The binder covers a patch of SufU, an Fe-S cluster assembly sulfur transfer protein from Microbacteriaceae, that runs from a helix near the N-terminus across cysteine-bearing loops to a later stretch of hydrophobic and charged side chains. The structures and binding effects described here are all model predictions, not experimental findings.

Target sequence: MSHELDDLYQQLILEHSRRPMGKGELDAPEGSITASHHEYNPSCGDELTLSIAANPETGELTDLKWEGQGCSISMASASILSQLFKEEGGFTLEEAETRIAAFREMIQSRGTIEPDEDLLGDAVALRGVSQFVMRVKCAMLGWVALEADLRHVRAALVRE

Starting binder, a 79-residue miniprotein: QRPYLSRPYASLSPEEKRRARAEGERLLREYARKNGINIDPEKGYQLPAELLHEILDNVKDPLNRVALLWLFLYPDEEQ

Predicted complex (target, then binder):
């Protein structure tokens, strides 16, 4: 079981880093709330900017895009986040926050938590990375950027 | 000669993991020398994803590919 699963997870990471999903320019309909945050990890040198578009009345996310450069872990993690967004048809703010919380719990667990695959999809492939402190920050980079973007969207909604 | 590369990473002893890492480092340095690529091992082999894929596409030996892949996925953090 574990050997076949490890090979599958390694392949998912490689595939996502080779052909990243969601890398590109944000498609923001007129009137959207937009947010963009740049994150970097000085320990590994990885960086990315993740941008979202949200419905100005509800805050529901309608697009998620990123650009960046870095190791296969950070690129695969951002790609997997984008894949999950697309497969769910977007996120409400609560749905996005729930998934960020689930991912953070898994990645900070040092491999001791069984992740919820319904919430995380292919991101469960990154569970093994949680055993390596240097890789945890790489894996979190896009998710932290999204978290910051969500705070901006929530603040914009309160002002209206 | 390198039977530890045919087994799951999680099943390796600490000594086998050290051997796998040393082999990955050797292969990376050899590739870098042959191709004029500057690699700084003191930065923990934090290669851009594009470079990793270029290397893996050009290394045909399956065990060499495993050793290189593990170098990037499983850094040495015990010491």
């Amino acid at each position: 079981m574990s050997h076949e699963l490890d090979d599958l997870y390694q392949q998912l990471i490689l595939e996502h880093s080779r052909r990243p999903m969601g890398k590109g320019e944000l498609d923001a309909p007129e009137g959207s709330i937009t947010a963009s945050h740049h994150e970097y990890n000085p320990s590994c040198g990885d960086e990315l900017t993740l941008s979202i578009a949200a419905n100005p009345e509800t805050g529901e996310l309608t697009d998620l895009k990123w650009e960046g450069q870095g190791c296969s872990i950070s690129m695969a993690s951002a790609s997997i986040l984008s894949q999950l967004f697309k497969e769910e048809g977007g996120f409400t703010l609560e749905e996005a926050e729930t998934r960020i919380a689930a991912f953070r719990e898994m990645i900070q667990s040092r491999g001791t938590i069984e992740p919820d695959e319904d919430l995380l999809g292919d991101a469960v492939a990154l569970r093994g990375v949680s055993q390596f402190v240097m890789r945890v920050k790489c894996a979190m980079l896009g998710w932290v950027a999204l978290e910051a973007d969500l705070r901006h969207v929530r603040a914009a909604l309160v002002r209206e | 000669q390198r039977p530890y590369l045919s087994r799951p990473y999680a099943s390796l002893s600490p000594e086998e993991k050290r051997r796998a890492r040393a082999e990955g480092e050797r292969l990376l340095r050899e590739y870098a020398r042959k191709n004029g690529i500057n690699i700084d091992p003191e930065k923990g082999y934090q290669l851009p994803a594009e470079l990793l894929h270029e290397i893996l596409d050009n290394v045909k030996d399956p065990l060499n590919r495993v050793a290189l892949l593990w170098l990037f996925l499983y850094p040495d953090e015990e010491q």

Is it true that p.Glu77Ile would leave binding unaffected? Yes, the prediction is essentially unchanged. Glu77, in a binder loop, rests against target Phe132, whereas isoleucine only grazes that ring. A more hydrophobic side chain does not guarantee closer packing, and the starting design remains the current lead.

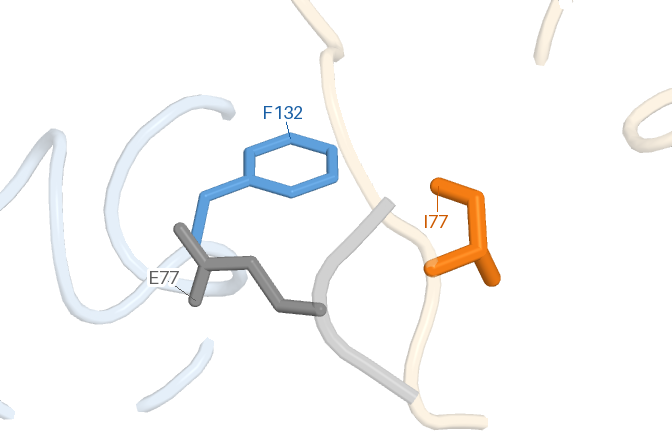
The p.Glu77Ile site by target Phe132, with the old binder laid onto the new pose, the old side chain gray, the new one orange and the target blue. Only one of the repeated predictions is pictured each time, with dashes for its possible hydrogen bonds; the text counts only contacts that most of the models share.

Is p.Asp57Gln worth pursuing for binding? No, it is predicted to bind far worse. Asp57, in the binder's second helix, forms a salt bridge with target Arg18. The variant cannot be placed reliably on the target, plausibly because neutral glutamine cannot supply that charge pairing.

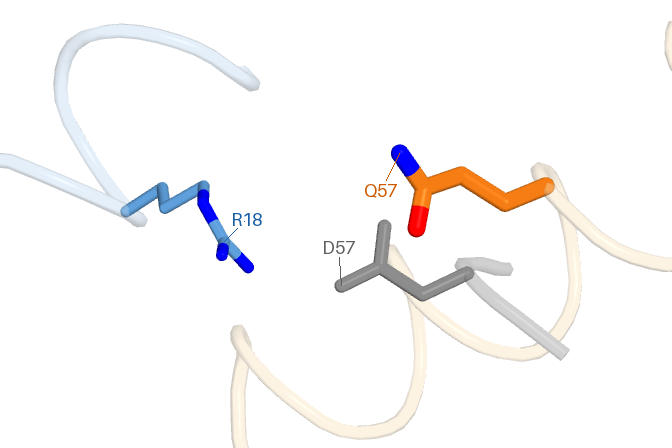
The p.Asp57Gln mutation beside target Arg18.

After p.Pro8Trp, how well does this binder bind? Far less well, the model predicts. Loop residue Pro8 lies against target His3, and with tryptophan no convincing complex emerges. The large indole ring may be hard to accommodate here.

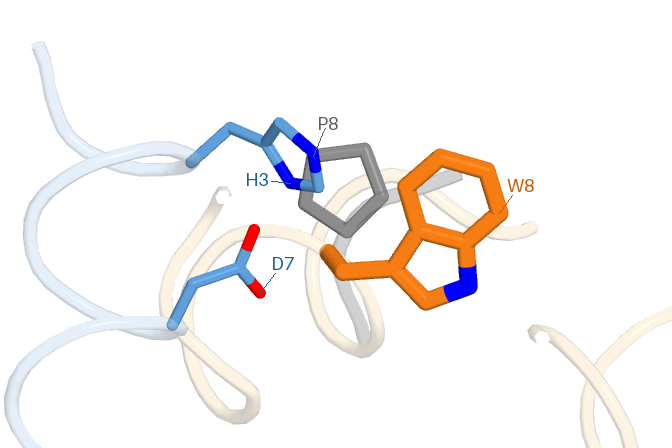
The p.Pro8Trp variant laid onto the earlier pose, with target His3 and Asp7.

In what direction, if any, would p.His53Glu move binding? Sharply downward in the prediction. From the second helix, binder His53 packs against target Leu14 and Arg18 and hydrogen-bonds to their backbones and to Ser17 and Arg18. Glutamate leaves the binding arrangement uncertain, suggesting that a negative charge near an arginine cannot replace the ring's fit.

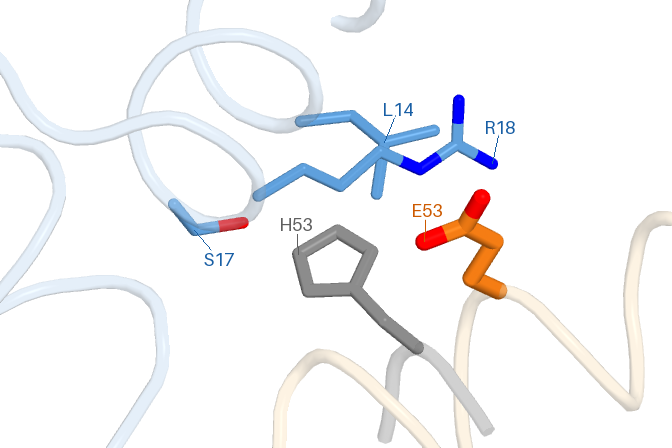
The p.His53Glu mutation with target Leu14, Ser17 and Arg18.

Should p.Tyr45His be avoided? No, it boosts predicted binding and is carried forward. Binder Tyr45, in a loop, has no lasting target contact. Histidine settles against target Met134 and makes a hydrogen bond through its own backbone to target Arg135, so the smaller ring may seat the loop better. Elsewhere, binder Tyr74 gains contact with target Tyr9, while binder Leu56 leaves target Leu14.

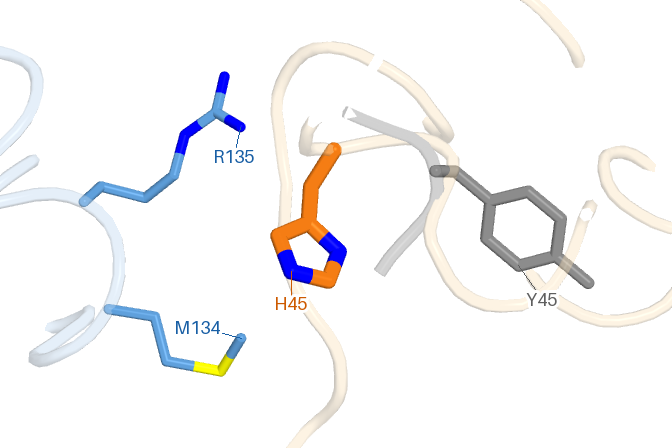
The p.Tyr45His site with target Met134 and Arg135, the old binder laid onto the new pose.

Is it true that p.Glu78Asp would leave binding unaffected? Yes, computed binding is about the same, and the current lead stands. Neither acid engages the target steadily from the binder's tail, which probably explains why shortening the side chain matters little.

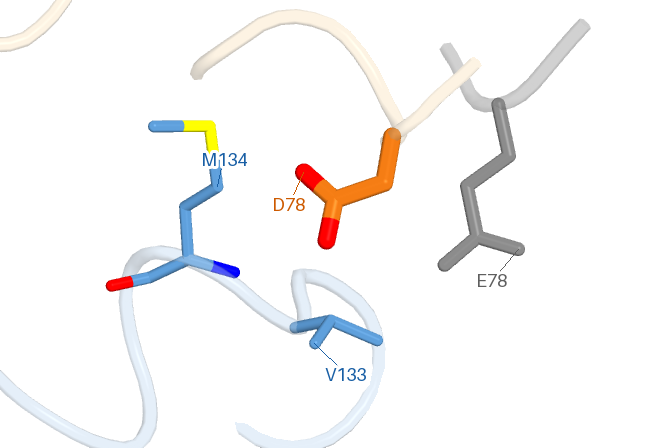
The p.Glu78Asp site with target Val133 and Met134, the old binder laid onto the new pose.

Is p.Gln46Gly worth pursuing? Not for binding, which is predicted to hold level, so glutamine stays. Binder loop residue Gln46 leans on target Cys44, while glycine only brushes target Cys44, Cys71 and Arg135. The binder's His45 now reaches Cys44 and may compensate.

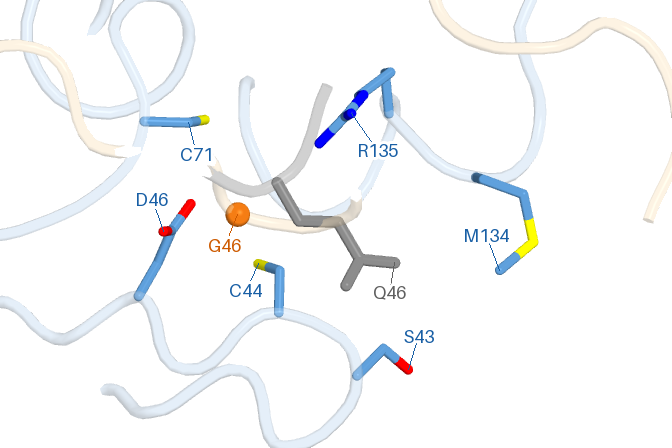
The p.Gln46Gly mutation amid target residues including Cys44, Cys71 and Arg135.

How well does the binder bind after p.His53Arg? Much less well than the current lead, by prediction. Binder His53 fits against target Leu14, Ser17 and Arg18, but arginine yields no dependable placement. Since both charges fare badly, histidine's compact shape and hydrogen-bonding geometry are probably what count.

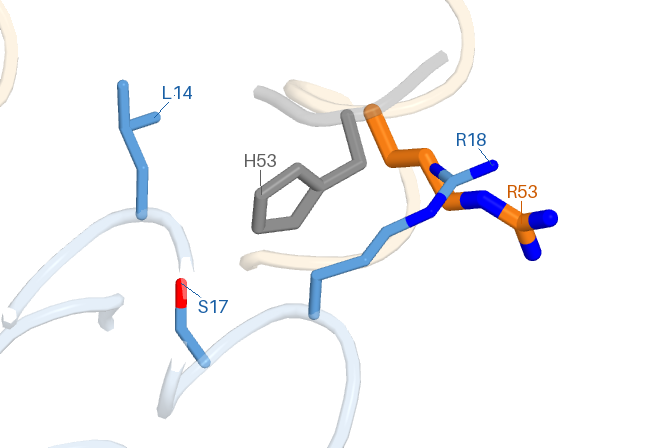
The p.His53Arg variant laid onto the earlier pose, with target Leu14, Ser17 and Arg18.

Which way, if any, would p.Phe72Tyr move binding? Steeply downward, according to the model. Phe72, in the binder's third helix, hydrogen-bonds through its backbone to target Arg135. Tyrosine has the same backbone, so that contact does not explain why the variant lacks a credible docked structure. The added hydroxyl may fit poorly.

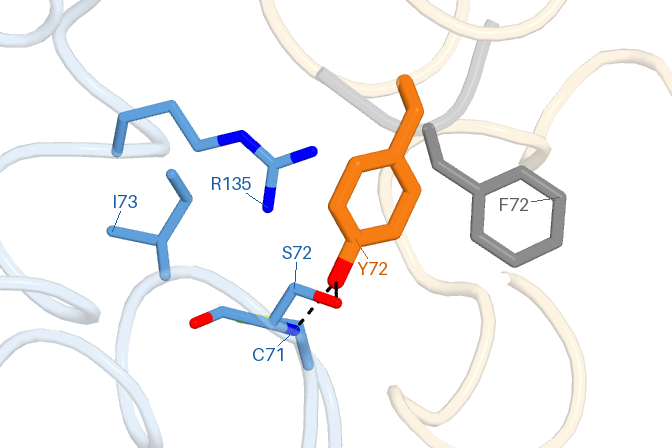
The p.Phe72Tyr mutation with target Cys71, Ser72, Ile73 and Arg135.

Should p.Leu69Ile be avoided? No, predicted binding improves, and the mutation joins His45 in the current lead. Both side chains pack from the third helix against target Leu14, so the contacts do not explain the gain. Isoleucine's different branching may suit the space better.

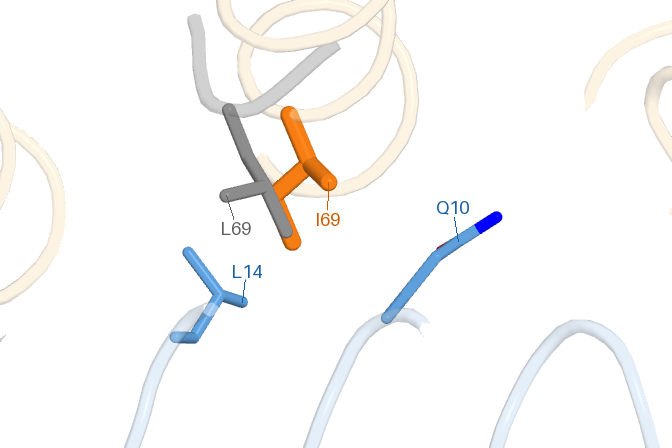
The p.Leu69Ile mutation facing target Gln10 and Leu14.

Is it true that p.Ile69Pro would leave binding unaffected? No, binding is expected to drop greatly. Binder Ile69 sits against target Leu14, while the proline variant has no well-defined position on the target. Proline lacks the backbone amide hydrogen that a helix uses, and probably distorts this one.

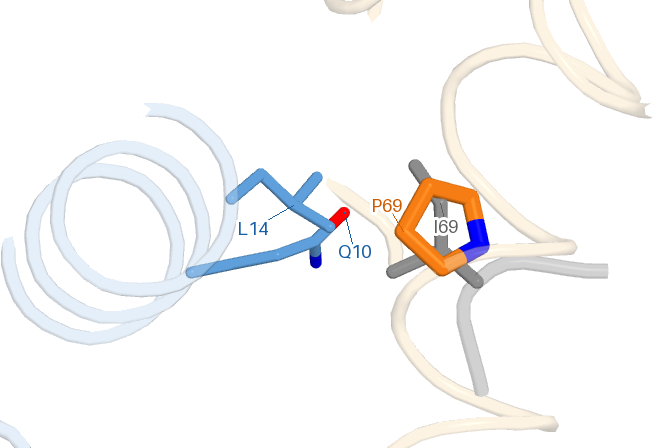
The p.Ile69Pro mutation facing target Gln10 and Leu14.

Is p.Ala10Ser worth pursuing? Not for binding, since the prediction hardly moves, and alanine is retained. Binder loop residue Ala10 skims target Asp6, whereas serine hydrogen-bonds to target His3 and Asp6. These bonds may merely replace ones to water, or be offset by the loss of the bond from binder His45 to target Arg135.

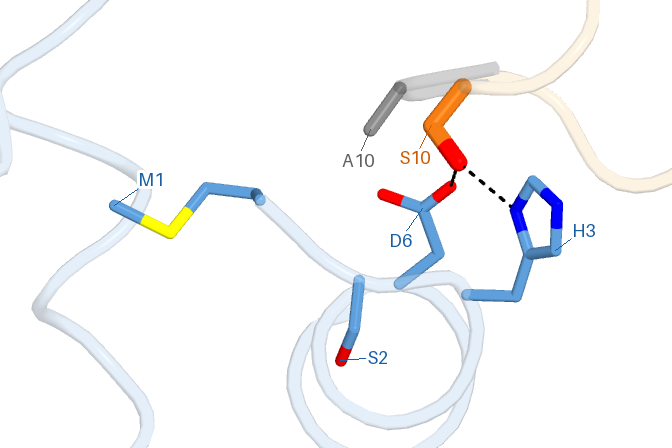
The p.Ala10Ser mutation near target Met1, Ser2, His3 and Asp6.

After p.Pro75Glu, how well does this binder bind? About as well as before in the model, so the current lead is unchanged. Binder loop residue Pro75 contacts target Phe132, Met134 and Arg135. Glutamate keeps the first two, which seems sufficient even though binder Tyr74 loses its hydrogen bond to target Gln10.

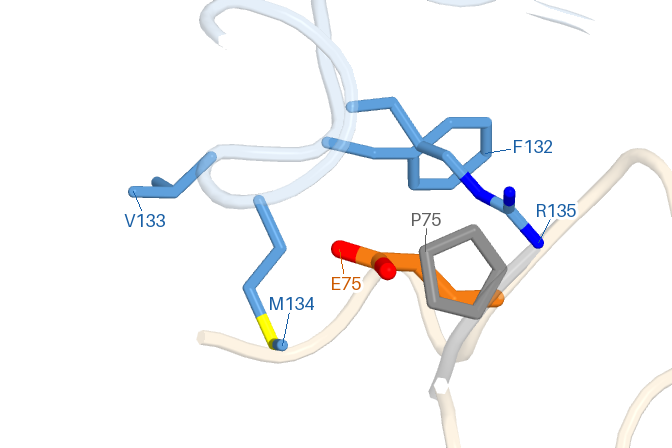
The p.Pro75Glu mutation alongside target Phe132 through Arg135.

In what direction, if any, would p.Asp57Lys move binding? Downward, the model predicts, so aspartate stays. Binder Asp57 pairs with target Arg18, while lysine finds no steady partner. Glutamine did poorly too, so the missing salt bridge is a likelier common cause than charge repulsion.

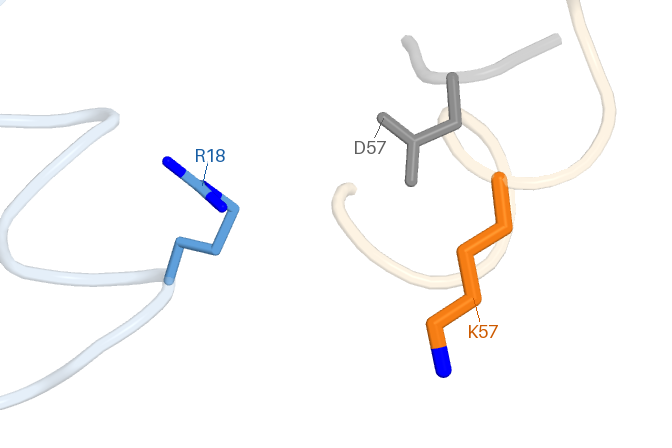
The p.Asp57Lys mutation beside target Arg18.

Should p.Leu47Ser be avoided? Yes, predicted binding falls a long way. Binder loop residue Leu47 has only glancing contact with target Gly70, Cys71 and Ser72, yet serine gives no trustworthy complex. Such light contacts hardly explain the loss, and leucine may instead support the loop's own shape.

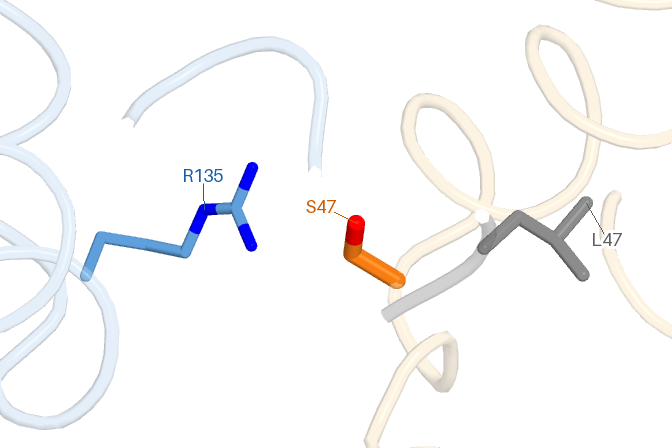
The p.Leu47Ser variant laid onto the earlier pose, with target Arg135.

Is it true that p.Leu52Val/p.Val66Lys would leave binding unaffected? No, predicted binding rises, and both mutations enter the current lead. In the binder's second helix, Val52 grazes target Leu14 and Ser72 just as leucine did. In the third, Lys66 forms a salt bridge with target Asp7, where valine had no stable contact. Binder Leu56 and Ile69 also gain packing against target Leu14 and Gln10, respectively. The charge pair is a plausible contributor, but neither mutation is tested alone.

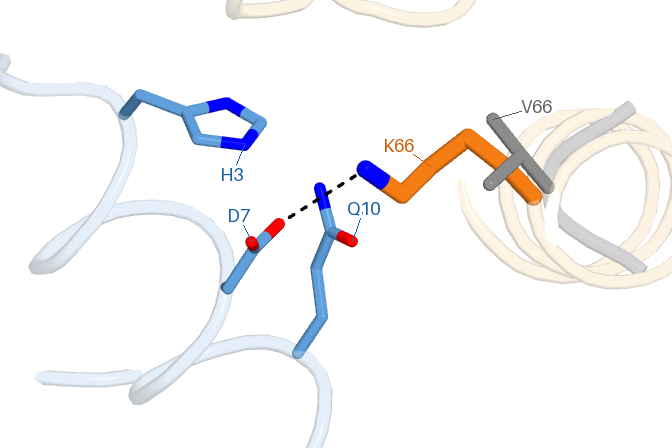
The p.Val66Lys mutation with target His3, Asp7 and Gln10.

Is p.Pro8Thr worth pursuing? Not for binding, which is modelled as about equal, so proline remains. Threonine gives up this binder loop's contact with target His3 at no evident cost. That suggests tryptophan's trouble lay in its bulk rather than in the removal of proline.

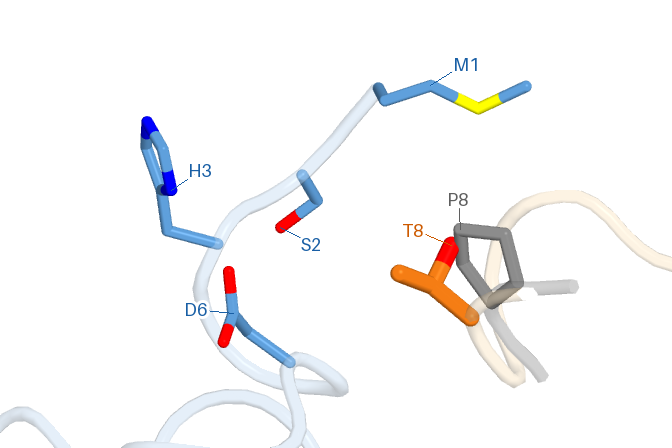
The p.Pro8Thr mutation near target Met1, Ser2, His3 and Asp6.

After p.Ala49Lys/p.Phe72Tyr, how well does this binder bind? Far less well by prediction, and neither mutation is kept. In the binder's second helix, Ala49 shares a backbone-to-backbone hydrogen bond with target Gly70, whereas lysine lies against target Met75. Binder Phe72 scarcely reaches target Arg135 in the current lead, while Tyr72 hydrogen-bonds to it and to target Ser72. Meanwhile, binder His53 loses its bonds to the target backbone and binder Gln46 leaves target Cys44. The new contacts may displace more useful ones. Tyrosine alone was already very damaging, so lysine's share is unknown.

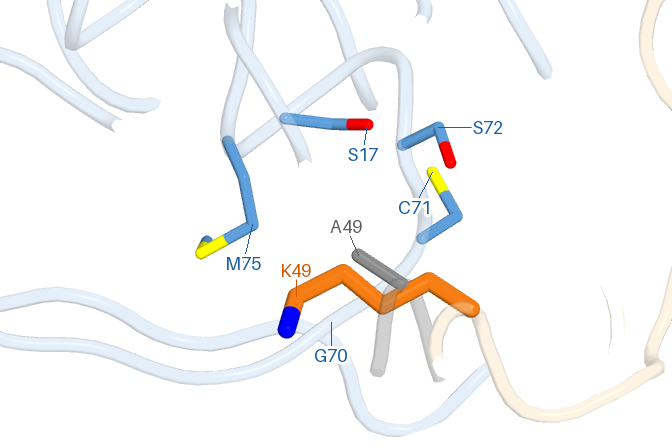
The p.Ala49Lys mutation among target residues including Gly70, Ser72 and Met75.

The best design overall is p.Tyr45His/p.Leu52Val/p.Val66Lys/p.Leu69Ile. It is predicted to bind far better than the start, with a confidently modelled interface.

Final sequence: QRPYLSRPYASLSPEEKRRARAEGERLLREYARKNGINIDPEKGHQLPAELVHEILDNVKDPLNRKALIWLFLYPDEEQ

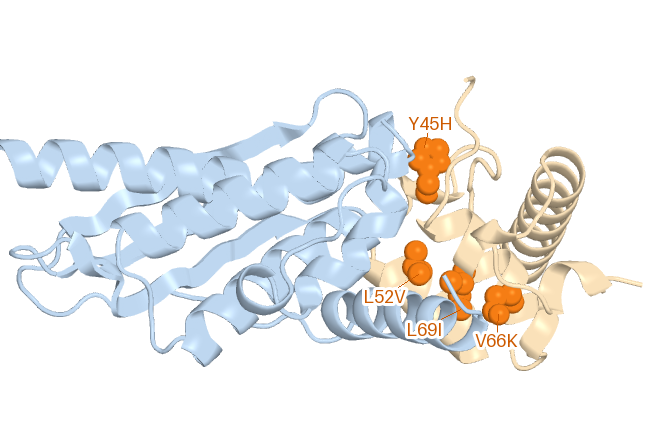
The whole final complex, with the target pale blue, the binder pale orange and side chains that differ from the start as orange spheres.

Along the target's N-terminal helix, the predictions favor a binder with histidine at 53 to meet target Leu14, Ser17 and Arg18, aspartate at 57 to pair with Arg18, and isoleucine at 69 against target Gln10 and Leu14. They also favor lysine at 66 opposite target Asp7, at least together with valine at 52. Across the patch, they prefer histidine at 45 beside target Met134 and Arg135, with the binder's Leu47 and Phe72 preserved.

The models disfavor giving up the binder's acid at 57, and placing glutamate or arginine at 53, proline at 69, tyrosine at 72, serine at 47 or tryptophan at 8. Binder loop positions 10, 46, 75, 77 and 78 tolerate the substitutions tried, as position 8 tolerates threonine, but with no predicted gain.